Interviewer: The target is a winged helix-turn-helix transcriptional regulator from candidate-phyla bacteria: MKFTIKKLEPALLPRIARVLKAVGHPLRLQLLEGLAAGPCSVQALVTRLGQPQAIVSQHLKVMRTGGVVVPRRKGTHVIYSLAYPGLTNLLNCLASCQDHCRVSISPR

The starting design is an 83-residue minibinder: SDEEEYFRLLSLAFDVLDDLSDMAQDPNISKADARRNLRIYRRKLRALRRAARKLSKENREEVEELIDDHEELIDKVEEEVNQ

Where do they meet?

Designer: Binder helix 1 runs past the target's Lys21, His25, Arg28 and His59, while helix 3 lies along the target helix spanning Ala54 to Thr65. All structures and binding effects here are computational predictions, not experimental measurements.

Interviewer: What does L17K do in helix 1?

Designer: Computed binding goes down sharply. The binder's Leu17 rests against target Gln58, His59 and Val62, whereas the lysine mutant has no reliable docked position. Burying a charge there is probably costly.

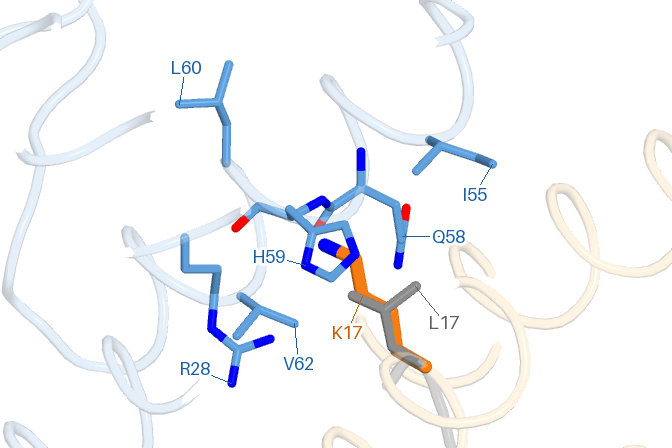
L17K overlaid on the earlier pose near target Gln58, His59 and Val62, with the old side chain gray, the new one orange and target residues blue. Each close-up shows one of several predicted models, with close polar atoms joined by dashes; a bond that most other predictions lack is treated as absent in the text.

Interviewer: And L66A, in helix 3?

Designer: It is expected to reduce affinity greatly. The binder's Leu66 only grazes target Gln58, Val62 and Thr65, but alanine keeps no lasting contact, and binder Asp69 stops packing against target Lys61. Bulk here may support neighbouring contacts.

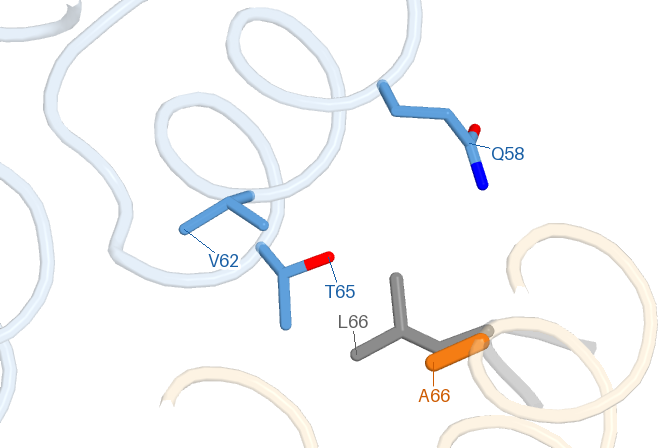
L66A beside target Gln58, Val62 and Thr65.

Interviewer: What about K76I, further along that helix?

Designer: Predicted affinity is essentially unchanged. Either side chain merely brushes target Ala54, so a hydrophobic residue seems to have little to grip. The starting design remains the current lead.

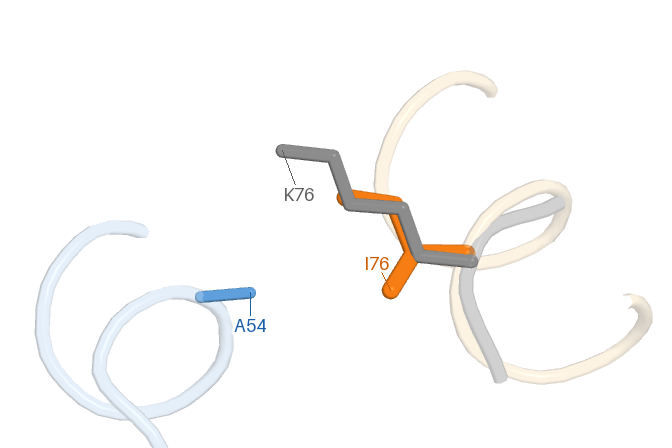
K76I beside target Ala54.

Interviewer: How does S21T fare in helix 1?

Designer: Computed binding goes up, and this mutant becomes the current lead. Threonine keeps serine's hydrogen bond to target His59 and adds packing against both His59 and His25. Its extra methyl group plausibly fills space while the hydroxyl goes on working.

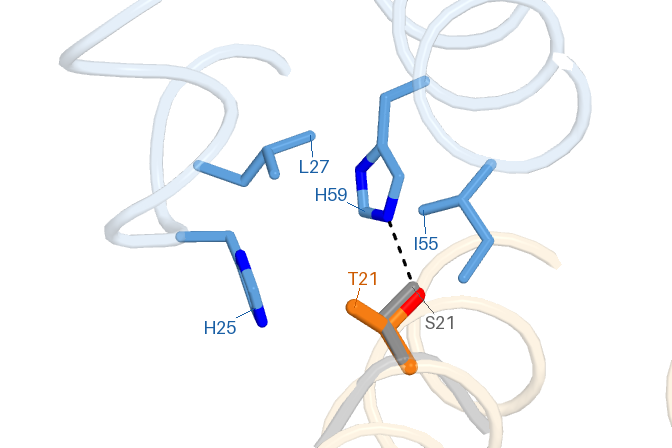
S21T among target His25, Leu27, Ile55 and His59.

Interviewer: What happens with D15E, in the same helix?

Designer: Computed binding holds level, so the substitution is not kept. The binder's Asp15 forms a salt bridge with target Lys21 that the longer glutamate does not maintain. Binder Ser11 gains a hydrogen bond to that lysine, which may compensate.

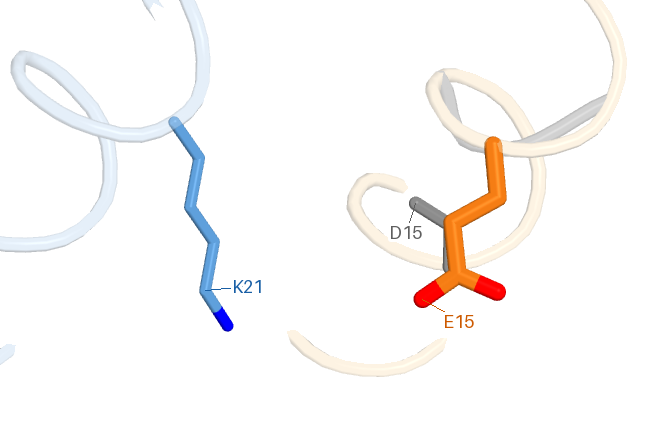
D15E beside target Lys21.

Interviewer: And D18Q, a turn along?

Designer: This is expected to reduce affinity substantially. Glutamine still lies against target His25, but it lacks the negative charge behind aspartate's salt bridge to target Arg28, a likely cause of the drop. Binder Thr21 also loses its packing against target His59.

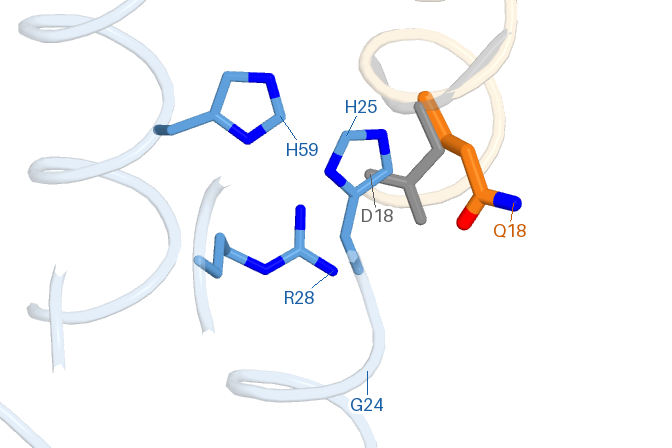
D18Q near target Gly24, His25, Arg28 and His59.

Interviewer: What does L17F give?

Designer: A steep fall in computed binding. Leucine fits against the target around Gln58 and His59, while the phenylalanine mutant cannot be placed with confidence. Being hydrophobic is apparently not enough, and the ring may be too large.

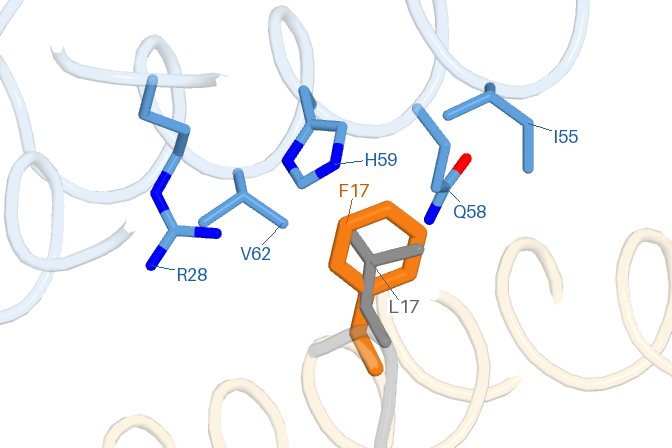
L17F near target Arg28, Ile55, Gln58, His59 and Val62.

Interviewer: How about H70S, in helix 3?

Designer: Computed binding goes down. The binder's His70 both hydrogen-bonds to target Gln58 and packs against it. Serine retains only the hydrogen bond, which suggests that the ring's surface matters.

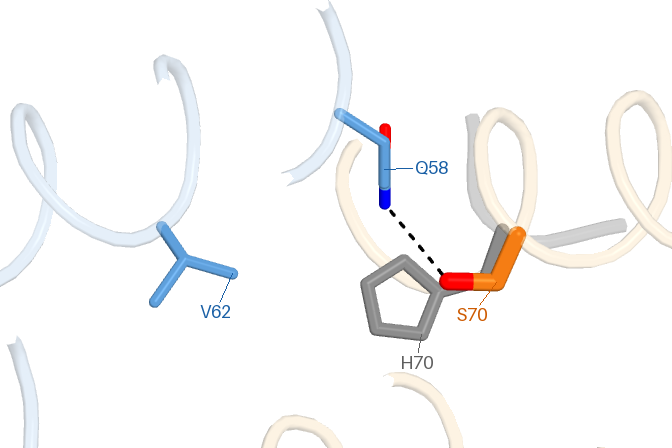
H70S beside target Gln58 and Val62.

Interviewer: And D18F?

Designer: It is expected to reduce affinity severely. Aspartate contacts target His25 and Arg28, but this mutant yields no trustworthy arrangement to inspect. Like glutamine, phenylalanine offers no charge to pair with the arginine, which could explain both results.

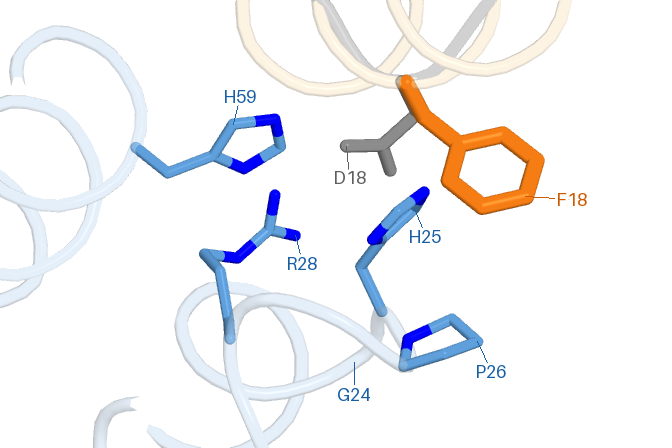
D18F overlaid on the earlier pose near target His25, Arg28 and His59.

Interviewer: What comes of H70Y?

Designer: This substitution is expected to enhance affinity, and it joins S21T in the current lead. Tyrosine packs against target Gln58 without histidine's hydrogen bond. Elsewhere, binder Leu10, Phe14 and Leu17 lose packing with target Thr65, Ala22 and Val62, respectively. The larger ring may cover the glutamine better, but the contacts alone do not explain the gain.

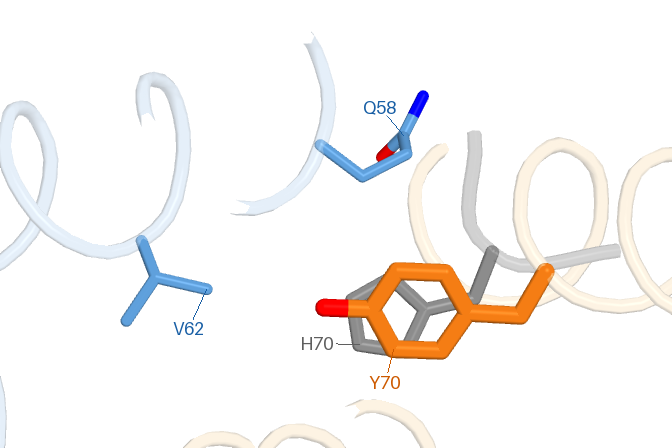
H70Y beside target Gln58 and Val62.

Interviewer: And L73F, a turn further along helix 3?

Designer: Computed binding goes down a long way. The binder's Leu73 sits against target Ala54 and Ile55, while phenylalanine holds only Ile55. A branched side chain seems to match this patch better than a flat ring.

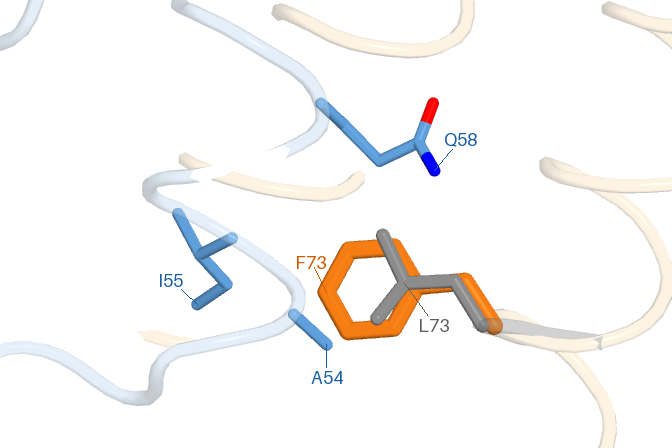
L73F near target Ala54, Ile55 and Gln58.

Interviewer: What does D69W do in that helix?

Designer: It is expected to reduce affinity markedly. Tryptophan lies against target Gln58 and Lys61, but aspartate's salt bridge to that lysine is gone. The added surface apparently cannot replace the charge pair.

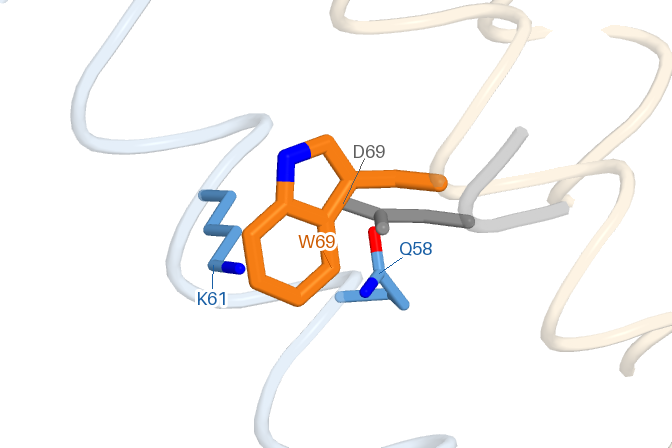
D69W beside target Gln58 and Lys61.

Interviewer: How does Y70L compare?

Designer: Computed binding drops heavily. Leucine still touches target Gln58, and binder Phe7, Leu10 and Phe14 even gain packing with target Pro14, Thr65 and Ala22, respectively, so the contacts leave the loss unexplained. Taken with serine, histidine and tyrosine, the result suggests that this position prefers an aromatic ring.

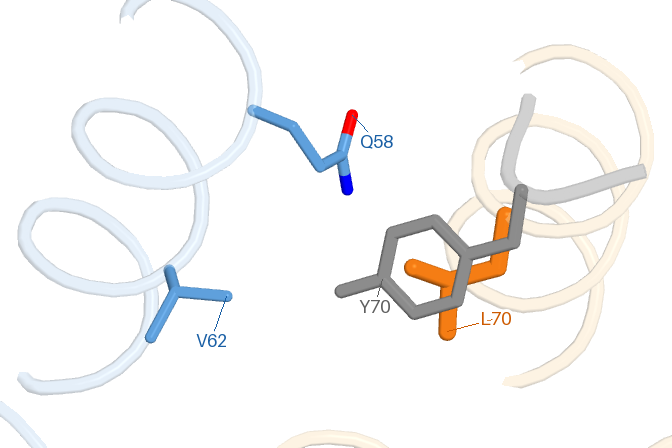
Y70L beside target Gln58 and Val62.

Interviewer: What about L66F?

Designer: Computed binding goes up, and the current lead takes on this substitution. Leucine here only skims target Gln58, whereas phenylalanine settles against target Lys61 and Thr65. Greater reach probably helps, which also fits the loss with alanine.

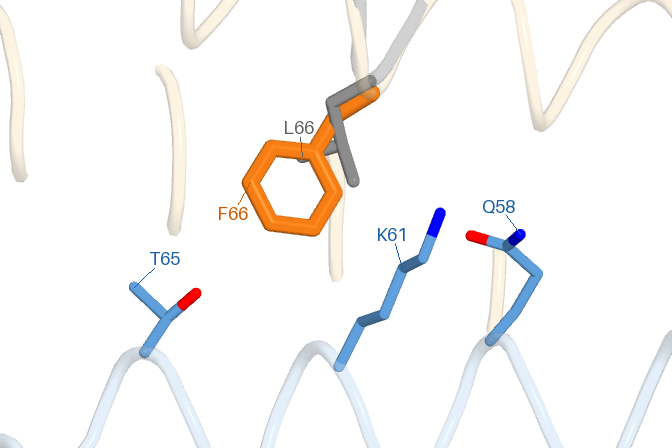
L66F near target Gln58, Lys61 and Thr65.

Interviewer: And S11Q, in helix 1?

Designer: Expected affinity stays about the same, so serine remains. Glutamine packs against target Lys21, which serine scarcely reaches, but binder Asp15 loses its salt bridge to that lysine. The two effects may cancel.

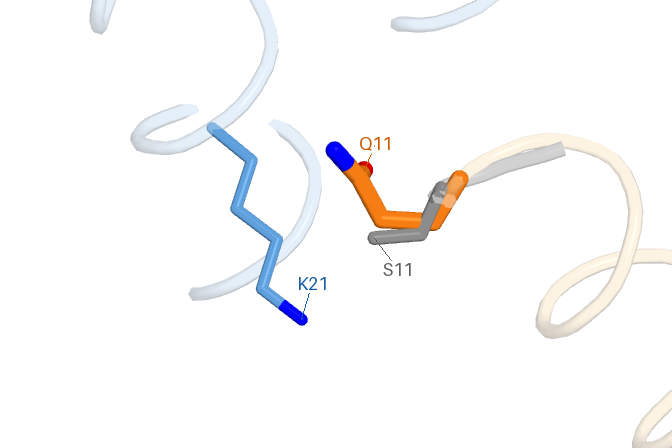
S11Q beside target Lys21.

Interviewer: What is the effect of T21I?

Designer: It is expected to reduce affinity strongly. Isoleucine contacts target Ile55 and His59, but gives up threonine's hydrogen bond to His59 and its packing against target His25. Binder Leu73 also loses its hold on target Ala54 and Ile55. Both the missing hydroxyl and the extra bulk may contribute.

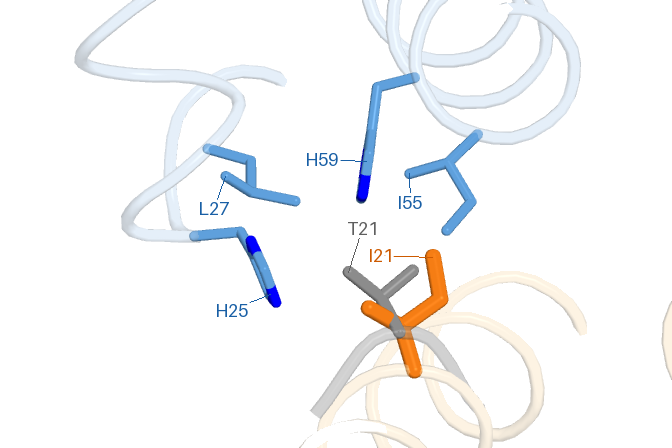
T21I among target His25, Leu27, Ile55 and His59.

Interviewer: How does D69E fare?

Designer: Computed binding hardly moves, and aspartate stays. Glutamate preserves the salt bridge to target Lys61 and swaps packing against target Gln58 for a hydrogen bond. Set beside the tryptophan mutant, this suggests that charge matters more than exact length.

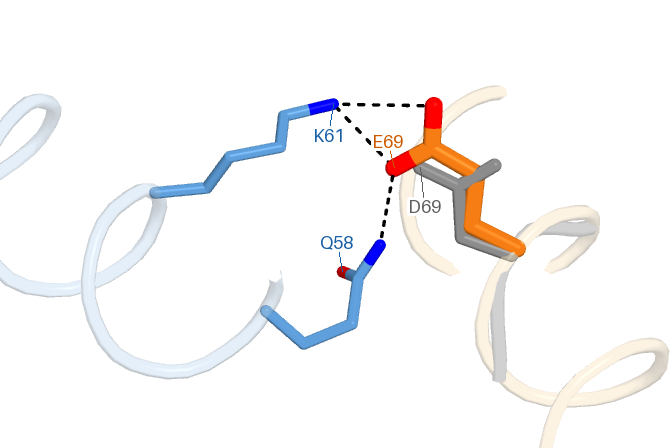
D69E beside target Gln58 and Lys61.

Interviewer: And L17Q?

Designer: Computed binding goes far down. Leucine nestles against target Gln58 and His59, while glutamine leaves the docking uncertain. With lysine and phenylalanine faring similarly, the site appears to need both leucine's nonpolar character and its shape.

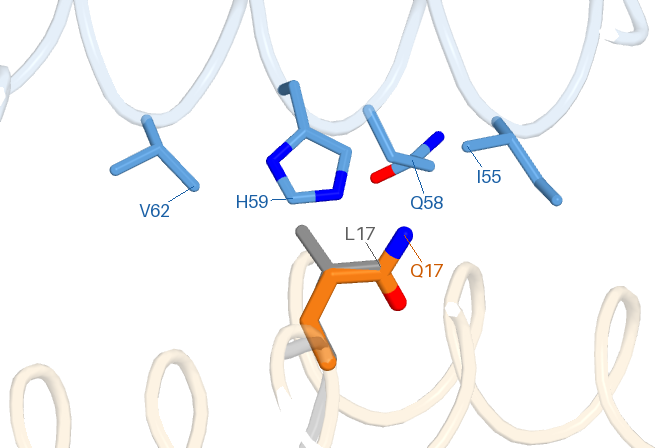
L17Q overlaid on the earlier pose near target Ile55, Gln58, His59 and Val62.

Interviewer: Which design comes out best overall?

Designer: The one carrying S21T/L66F/H70Y, which is expected to enhance affinity greatly over the start and has a confidently predicted interface. Its sequence is: SDEEEYFRLLSLAFDVLDDLTDMAQDPNISKADARRNLRIYRRKLRALRRAARKLSKENREEVEEFIDDYEELIDKVEEEVNQ

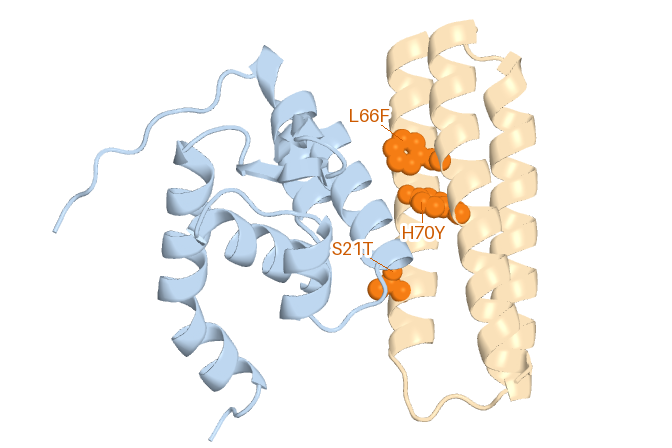
The final complex, with the target pale blue, the binder pale orange and the S21T/L66F/H70Y side chains as orange spheres.

Interviewer: So what does this target want from a binder?

Designer: On binder helix 1, the predictions favor Leu17 against target Gln58 and His59, and a negative charge at Asp18 to meet target Arg28. Position 21 does best with a small hydroxyl-bearing side chain, threonine ahead of serine, beside target His25 and His59. Binder Phe7, Phe14, Asp22 and Gln25 also make contacts, though no mutant tests their importance.

On binder helix 3, they favor aromatic rings at Phe66, against target Lys61 and Thr65, and at Tyr70, against target Gln58. Either acidic residue serves at position 69 to pair with target Lys61, and binder Leu73 suits the target's Ala54 and Ile55. The substitutions at binder positions 11, 15 and 76 make little difference.

The predictions argue against removing the charges at binder positions 18 and 69, shrinking 66, taking the ring from 70, or putting isoleucine at 21 or a polar residue at 17. They also discourage adding rings indiscriminately: in place of leucine, phenylalanine raises computed binding at 66 but lowers it sharply at 17 and 73.